Student: The target is endonuclease III from Bacillales: MDKYRLIELLNNCTELFHKTNSLYQETVNNPKNPSPIVSVYLSEIYTLSEKAKLFLAMNEELAHYEITSLFNFWNDVYFELKEVIGQRDRNTSWLYSKFENYKRQHEIVERMLKDQIQQLN

The starting design is a 77-residue minibinder: SSEFLERLRAAAEAGDEDAILQAILDELKRAIAEGEEVDYRLVGFYEFIQSFPEGDDADDEEISAFVLDAVEVYEAQ

Computed backbone of the complex, before any changes:
């Protein structure tokens, strides 16, 4: 297992999480009149997710069902963010529960990758 | 560039997705031809717009709103 590829996977997942969390917070704090910047951030997290998914596809030895679950939970969050931001949906309750699922899964994957990287000292 | 942003705004106000995509593509081609660094965010935005299903009129209005938001952000920079 290549330690540097594990580090890059962790960095991709961490950047995606931080940017998604930031967009989530901005969106739930301003659900009726979101700043135009959230539309730019939405496109940015889409791009970051595609980068992370492509990296994993090119490095199949890093594949793990917990990471697949992470991307599935992220997809749920992304869909709700897109609906809220794009259609000015006032109901953010679906977003809260989906973000909590994603956050928990990110914590699992983060811990798993950090442990794997530590074992490869 | 202000010319690119004016073109992009006009395409979005017209609800013309093909014009939006062409404006972005022309700007990326211009940057390459002039030896400028390609704006990675524009590449991502192009792909983002293309991720919407074709032929859905509701998506066309939504796409225009996303583009106008982006124009407003970039004009404020």
């Amino acid at each position: 297992m290549d330690k540097y590829r594990l580090i890059e996977l962790l960095n991709n997942c961490t950047e995606l999480f931080h940017k998604t969390n930031s967009l989530y917070q901005e969106t739930v704090n301003n659900p009726k009149n979101p700043s135009p910047i959230v539309s730019v951030y939405l496109s940015e997290i889409y791009t970051l997710s595609e980068k992370a998914k492509l990296f994993l596809a090119m490095n199949e030895e890093l594949a793990h069902y917990e990471i697949t679950s992470l991307f599935n939970f992220w997809n749920d969050v992304y869909f709700e963010l897109k609906e809220v931001i794009g259609q000015r949906d006032r109901n953010t309750s679906w977003l809260y529960s989906k973000f909590e699922n994603y956050k928990r899964q990110h914590e699992i994957v983060e811990r798993m990758l950090k442990d794997q990287i530590q074992q490869l000292n | 560039s202000s010319e690119f942003l004016e073109r992009l705004r006009a395409a979005a106000e017209a609800g013309d997705e093909d014009a939006i995509l062409q404006a972005i593509l022309d700007e990326l081609k211009r940057a390459i031809a002039e030896g400028e660094e390609v704006d990675y965010r524009l590449v991502g935005f192009y792909e983002f717009i293309q991720s919407f299903p074709e032929g859905d009129d509701a998506d066309d209005e939504e796409i225009s709103a996303f583009v106008l938001d982006a124009v407003e952000v970039y004009e404020a920079q």

How does it sit on the target?

Tutor: It uses its third and fourth helices. On helix 3, Arg41 forms a salt bridge with target Glu44, while Phe45, Phe48 and Ser51 together cover target Leu42, Ser43 and Tyr46. Phe52, in the following loop, meets target Lys82. Helix 4 runs from target Gly86 across to Pro36. Every structure and outcome here is computed, with nothing measured.

Student: The first trial changes Phe66 to Ser and Glu72 to Val. Phe66 lies against target Ser39, Leu42, Ile85 and Gly86, and Glu72 against target Pro36. What happens?

Tutor: Predicted affinity decreases sharply, and the binder has no reliable placement. Losing a ring that spans two target helices is a plausible cause, though the changes are not separated.

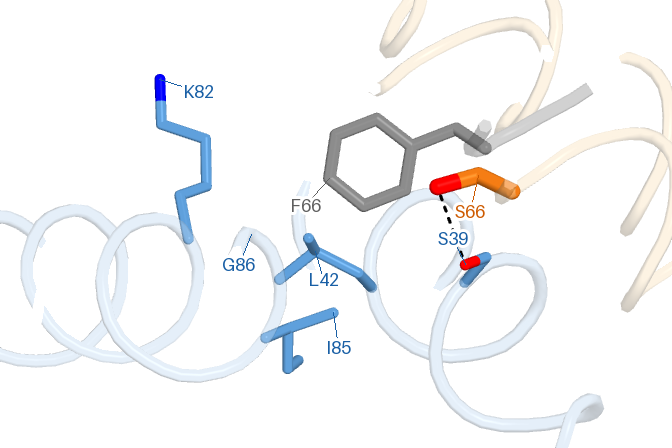
Phe66 to Ser near target Ser39, Leu42 and Ile85, with the old side chain gray, the new one orange and target residues blue. Dashes in these pictures mark polar contacts in a single prediction; only those that persist from model to model count as bonds in the text.

Student: What about Ala65 to Ser, on helix 4, where the alanine makes no lasting target contact?

Tutor: It ranks higher and becomes the running best. The serine makes no lasting contact either, so the contacts don't explain the gain.

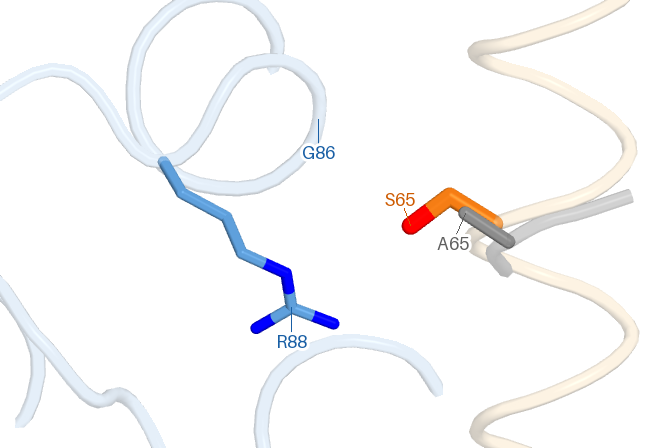
Ala65 to Ser, with target Gly86 and Arg88.

Student: Next is Glu62 to Leu on helix 4. The glutamate rests on target Gly86, close to target Glu83.

Tutor: Computed binding goes up, and Leu62 is carried forward. It keeps the Gly86 contact, and binder Phe48 now reaches target Tyr78. Replacing an acid with a nonpolar side chain probably relieves repulsion from Glu83.

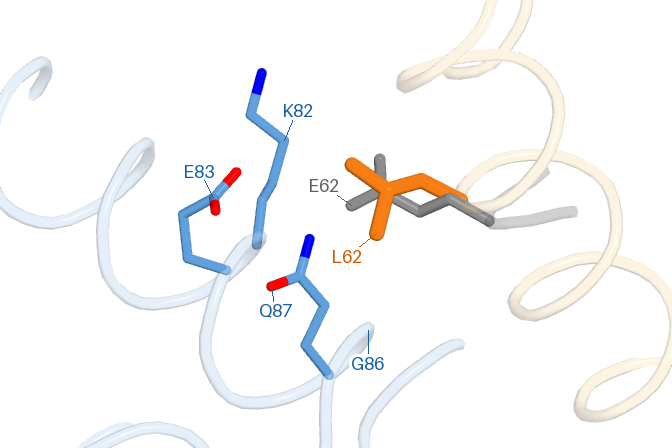
Glu62 to Leu beside target Glu83 and Gly86.

Student: Binder Phe48 now touches target Leu42, Ser43, Tyr46 and Tyr78. How does Phe48 to Leu fare?

Tutor: It is predicted to bind far worse. Leucine only grazes target Tyr78 and Lys82, although binder Glu47 gains contact with target Tyr46. The smaller, branched side chain seems unable to replace a broad, flat ring.

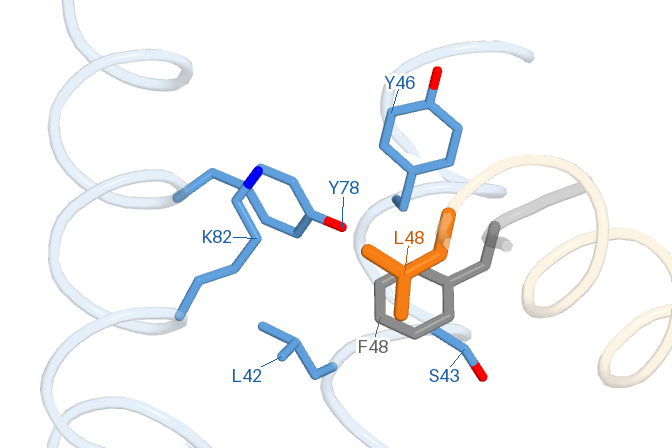
Phe48 to Leu among target Leu42, Ser43, Tyr46 and Tyr78.

Student: And Asp69 to Gly? This helix 4 aspartate sits against target Pro36 and Ser39, hydrogen bonding to the serine.

Tutor: The modelled interface deteriorates. Glycine hardly reaches either residue and the hydrogen bond disappears, which probably matters in this pose.

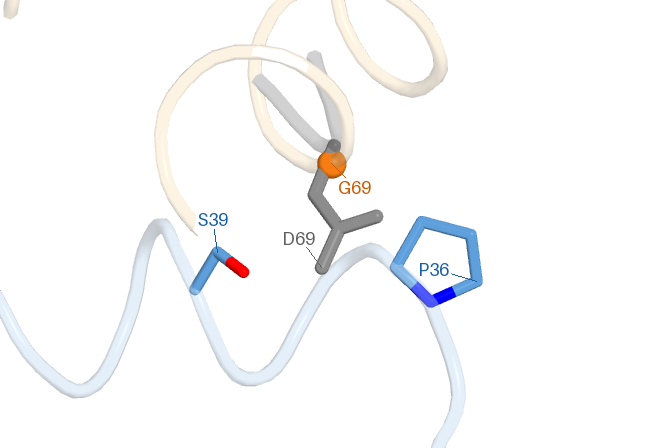
Asp69 to Gly beside target Pro36 and Ser39.

Student: Suppose Asp69 to Gly comes with Glu47 to Leu, on helix 3, where the glutamate just brushes target Tyr46.

Tutor: The pair ranks lower than the running best. Leu47 still only brushes Tyr46. The backbone of binder Phe66 gains a hydrogen bond to target Ser39, apparently too little to replace the aspartate's contacts.

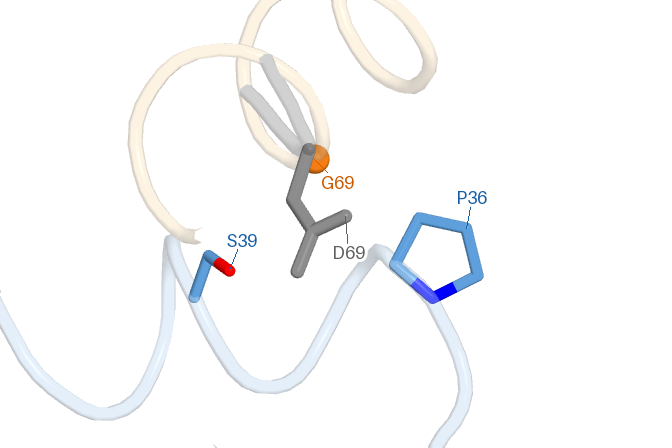
Asp69 to Gly, from the trial with Leu47, near target Pro36 and Ser39.

Student: And Asp69 to Gly with Ala31 to Gln, at a helix 2 position without steady target contact?

Tutor: Predicted affinity decreases. Gln31 finds no partner on the target, so the aspartate's lost contacts likely go uncompensated again.

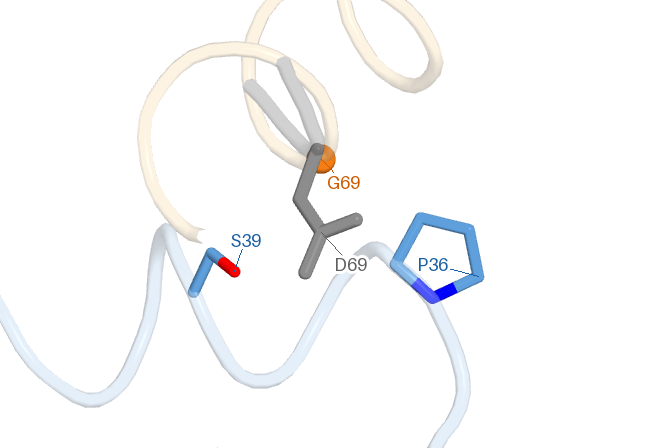
Asp69 to Gly, from the trial with Gln31, near target Pro36 and Ser39.

Student: Binder Phe45 leans on target Ser43. What does Phe45 to Tyr do?

Tutor: Computed binding goes down steeply. Tyrosine still leans on Ser43, so the contacts give no clear explanation. Its added hydroxyl may be hard to accommodate in this pose.

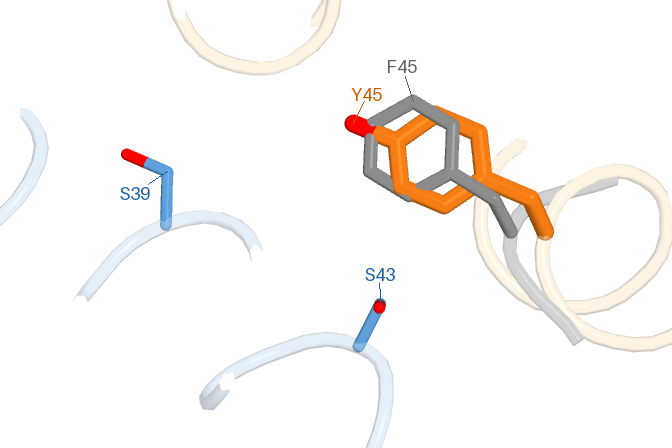
Phe45 to Tyr near target Ser39 and Ser43.

Student: The next trial combines Phe48 to Asn, Phe52 to Thr, Leu62 to Tyr and Ala70 to Leu. On the target, the old residues respectively meet the patch around Tyr46, Lys82, Gly86 and, faintly, Val40.

Tutor: This ranks far lower, with no dependable pose. Replacing two aromatic rings with small polar groups probably removes much of the packing, but no single change can be blamed.

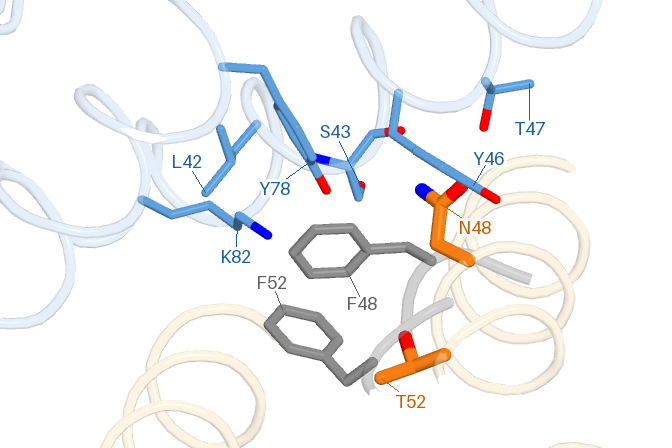
Phe48 to Asn and Phe52 to Thr, laid onto the earlier design's pose, near target Tyr46, Tyr78 and Lys82.

Student: How about Val73 to Phe? On helix 4, the valine nestles against target Pro36, Ile37 and Val40.

Tutor: That design is predicted to bind worse. The ring keeps Ile37 and Val40 but loses Pro36, suggesting that a compact side chain fits this spot better.

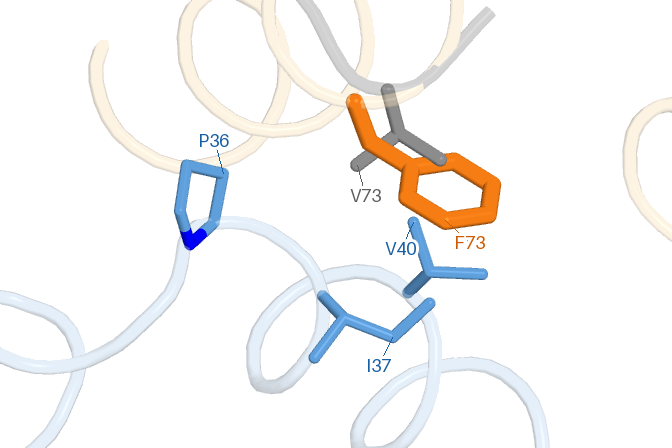
Val73 to Phe against target Pro36, Ile37 and Val40.

Student: Now Ala31 to Gln, Phe45 to Tyr, Val67 to Ala and Asp69 to Gly come together. Phe45 touches target Ser43, and Asp69 target Pro36 and Ser39. Neither Ala31 nor Val67, on helix 4, has a steady target contact.

Tutor: Predicted affinity increases, and all four join the running best. The pose shifts: Tyr45 moves onto target Val40, and Gly69 skims target Pro36, Ile37 and Val40. Binder Phe66 trades target Leu42 and Ile85 for Val40, Leu62 picks up target Leu42, and Phe48 loses target Tyr78. The backbone of binder Ala58 also hydrogen bonds to target Arg88.

Student: Three of those changes appear in losing trials. Does Ala67 deserve the credit?

Tutor: It is never tried alone, so we can't say. Smaller residues at binder positions 67 and 69 may let the helices settle into a pose that suits Tyr45. A change's effect can depend on its neighbours.

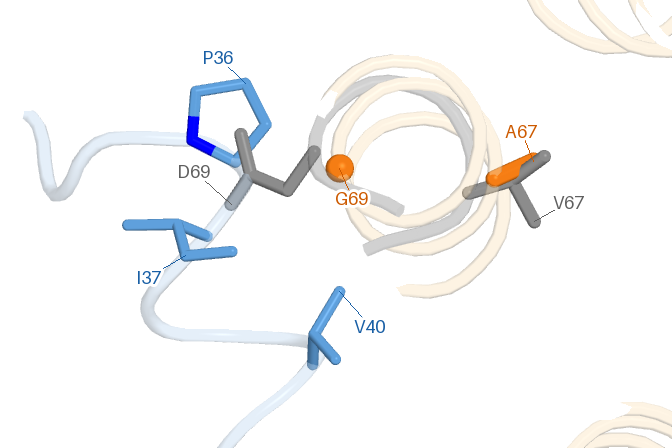
Asp69 to Gly and Val67 to Ala, with the old binder laid onto the new pose, near target Pro36, Ile37 and Val40.

Student: In this pose, binder Phe48 covers target Leu42, Ser43 and Tyr46. What comes of Phe48 to Tyr?

Tutor: Computed binding goes down. Tyrosine loses Leu42, although binder Leu62 gains target Lys82 and binder Ser65 hydrogen bonds to target Ser39. A polar hydroxyl may keep the ring from seating against the leucine.

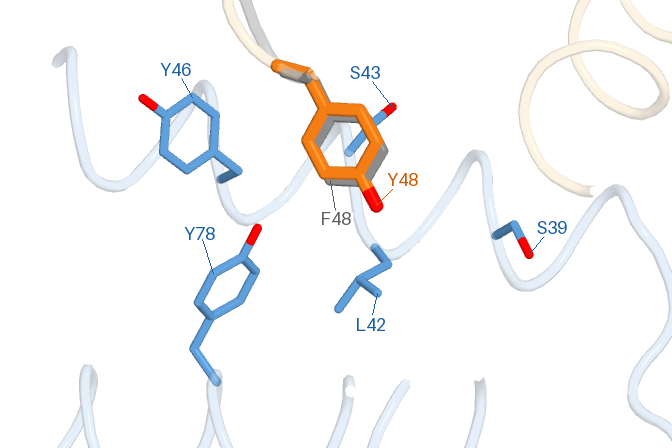
Phe48 to Tyr among target Leu42, Ser43 and Tyr46.

Student: And Ser51 to Asn, where the helix 3 serine lies against target Tyr46?

Tutor: The modelled interface deteriorates badly, leaving no trustworthy pose. There may be too little room beside the tyrosine ring for a larger amide.

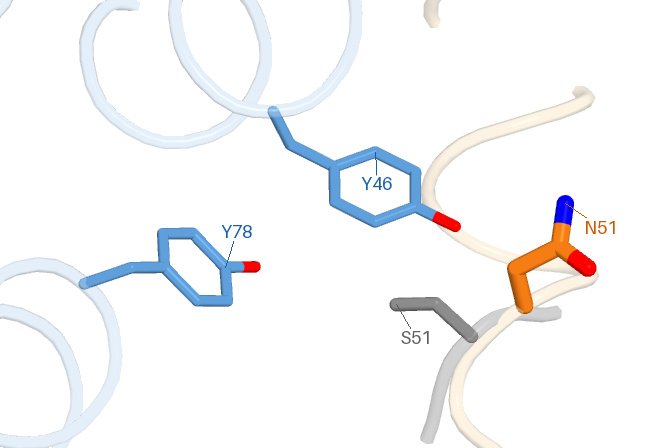
Ser51 to Asn near target Tyr46 and Tyr78.

Student: Next come Leu62 to Ala and Phe66 to Leu. Leu62 contacts target Leu42, Ile85 and Gly86, while Phe66 contacts target Ser39, Val40 and Ser43.

Tutor: Together they are predicted to bind much worse. Ala62 merely grazes target Ser39, and Leu66 loses target Ser43. A new hydrogen bond from binder Ser65 to target Ser39 apparently cannot offset shrinking two hydrophobic side chains, whose separate costs are unknown.

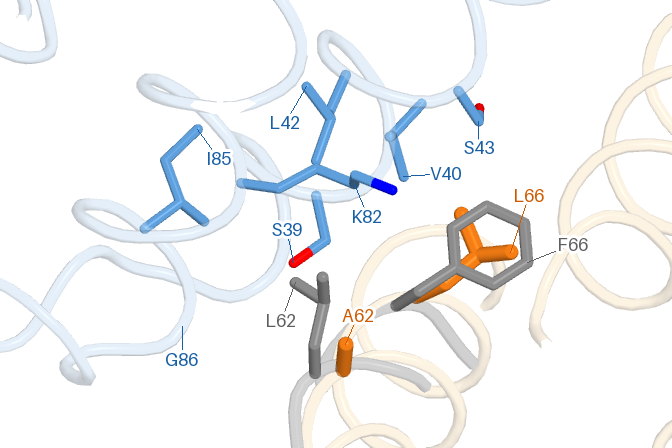
Phe66 to Leu and Leu62 to Ala near target Ser39, Val40, Leu42 and Ile85.

Student: What about Glu47 to Leu by itself? The glutamate is still only lightly touching target Tyr46.

Tutor: Predicted affinity is about unchanged, so the running best keeps Glu47. Leucine touches Tyr46 just as lightly, and probably buries little extra surface.

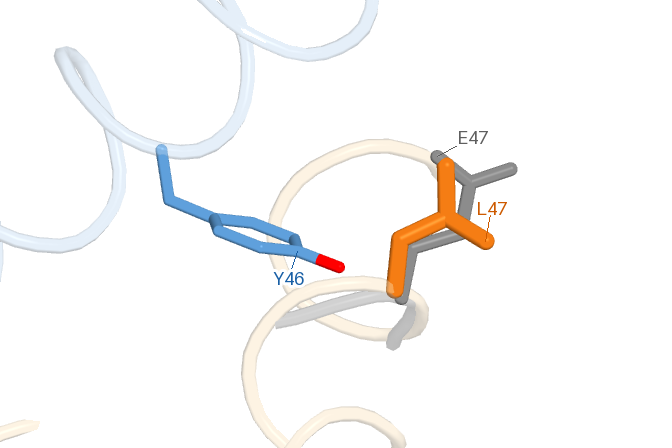
Glu47 to Leu beside target Tyr46.

Student: Back at the ring that covers target Leu42, Ser43 and Tyr46, how does Phe48 to His do?

Tutor: It ranks far lower. Yet histidine keeps those contacts and adds hydrogen bonds to target Ser43 and Tyr78. Binder Asp56 and Asp59 gain salt bridges to target Arg88 and Lys82 respectively, while binder Ala58 loses its hydrogen bond. The contacts alone don't explain the drop; perhaps burying a polar ring costs more than the new bonds repay.

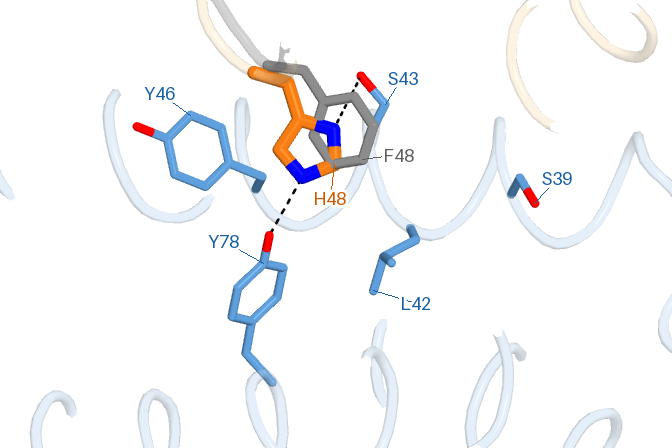
Phe48 to His among target Leu42, Ser43, Tyr46 and Tyr78.

Student: And Glu47 to Met, starting from that same glancing contact with target Tyr46?

Tutor: Computed binding stays roughly level, and the change is not kept. Methionine reaches target Glu50, but contact at this edge seems to add little.

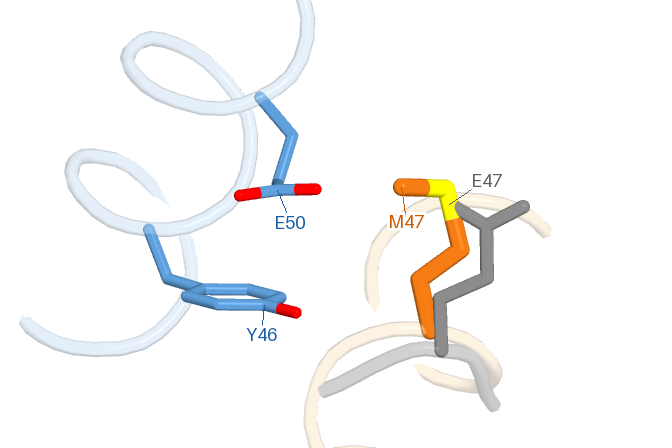
Glu47 to Met near target Tyr46 and Glu50.

Student: What of Glu17 to Arg on helix 2 with Glu61 to Ala on helix 4? Neither glutamate consistently touches the target.

Tutor: The modelled interface improves, and both enter the running best. Neither new residue makes a steady contact. Binder Asp56 gains a salt bridge to target Arg88, while binder Ala58 loses its bond to that arginine and Leu62 leaves target Leu42. Reducing the binder's negative charge may help indirectly, but the two changes can't be disentangled.

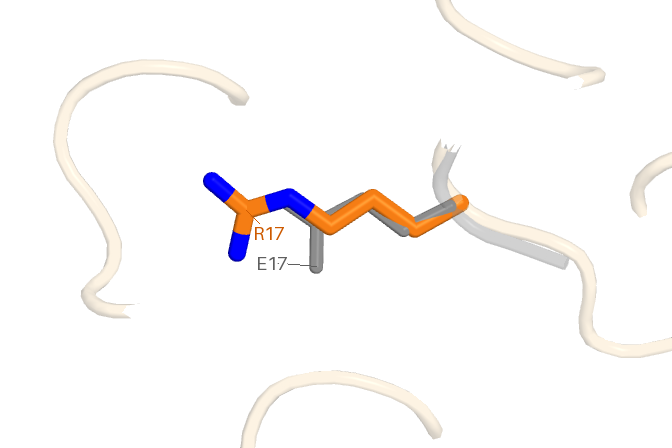
Glu17 to Arg, with no target residue close enough to be drawn.

Student: Binder Leu62 now rests on target Ile85 and Gly86. What happens with Leu62 to Thr?

Tutor: Predicted affinity decreases greatly, and no convincing pose emerges. Threonine is shorter and more polar, so it probably cannot cover that patch as leucine does.

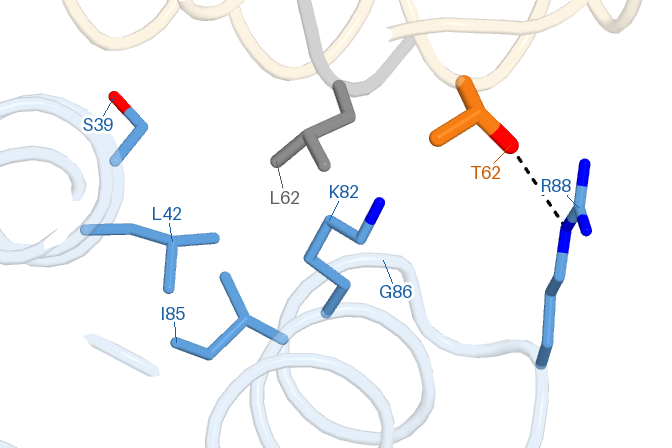
Leu62 to Thr near target Lys82, Ile85 and Gly86.

Student: Which design is best overall?

Tutor: The one carrying Glu17 to Arg, Ala31 to Gln, Phe45 to Tyr, Glu61 to Ala, Glu62 to Leu, Ala65 to Ser, Val67 to Ala and Asp69 to Gly. It ranks far higher than the start, and its interface is confidently predicted. Its sequence is: SSEFLERLRAAAEAGDRDAILQAILDELKRQIAEGEEVDYRLVGYYEFIQSFPEGDDADDALISSFALGAVEVYEAQ

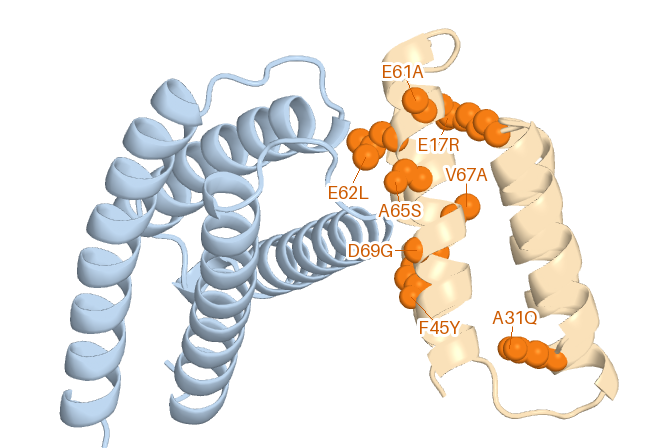
The whole final complex, with the target pale blue, the binder pale orange and side chains that differ from the start as orange spheres.

Student: So what does this target want from a binder?

Tutor: The predictions favor hydrophobic side chains of well-matched size along two helices. Binder position 48 does best with phenylalanine against target Leu42, Ser43 and Tyr46, ahead of leucine, tyrosine or histidine. Position 62 favors leucine over target Ile85 and Gly86. Binder Phe66, on target Ser39, Val40 and Ser43, also looks important, though it is only ever changed alongside another residue. Compact residues suit the flanks, with binder Ser51 against target Tyr46 and binder Val73 against target Val40.

Around that core, binder Phe52 meets target Lys82, binder Leu68 meets target Pro36, and binder Asp56 and Asp59 pair with target Arg88. Position 47 tolerates leucine or methionine without benefit. Binder Tyr45 and Gly69 are favored only within the combination that shifts the pose.

The predictions argue against an acid close to target Glu83, smaller or more polar residues at binder positions 48 and 62, and extra bulk at 51 or 73. They also warn against trading nonpolar packing for hydrogen bonds at the centre of this interface.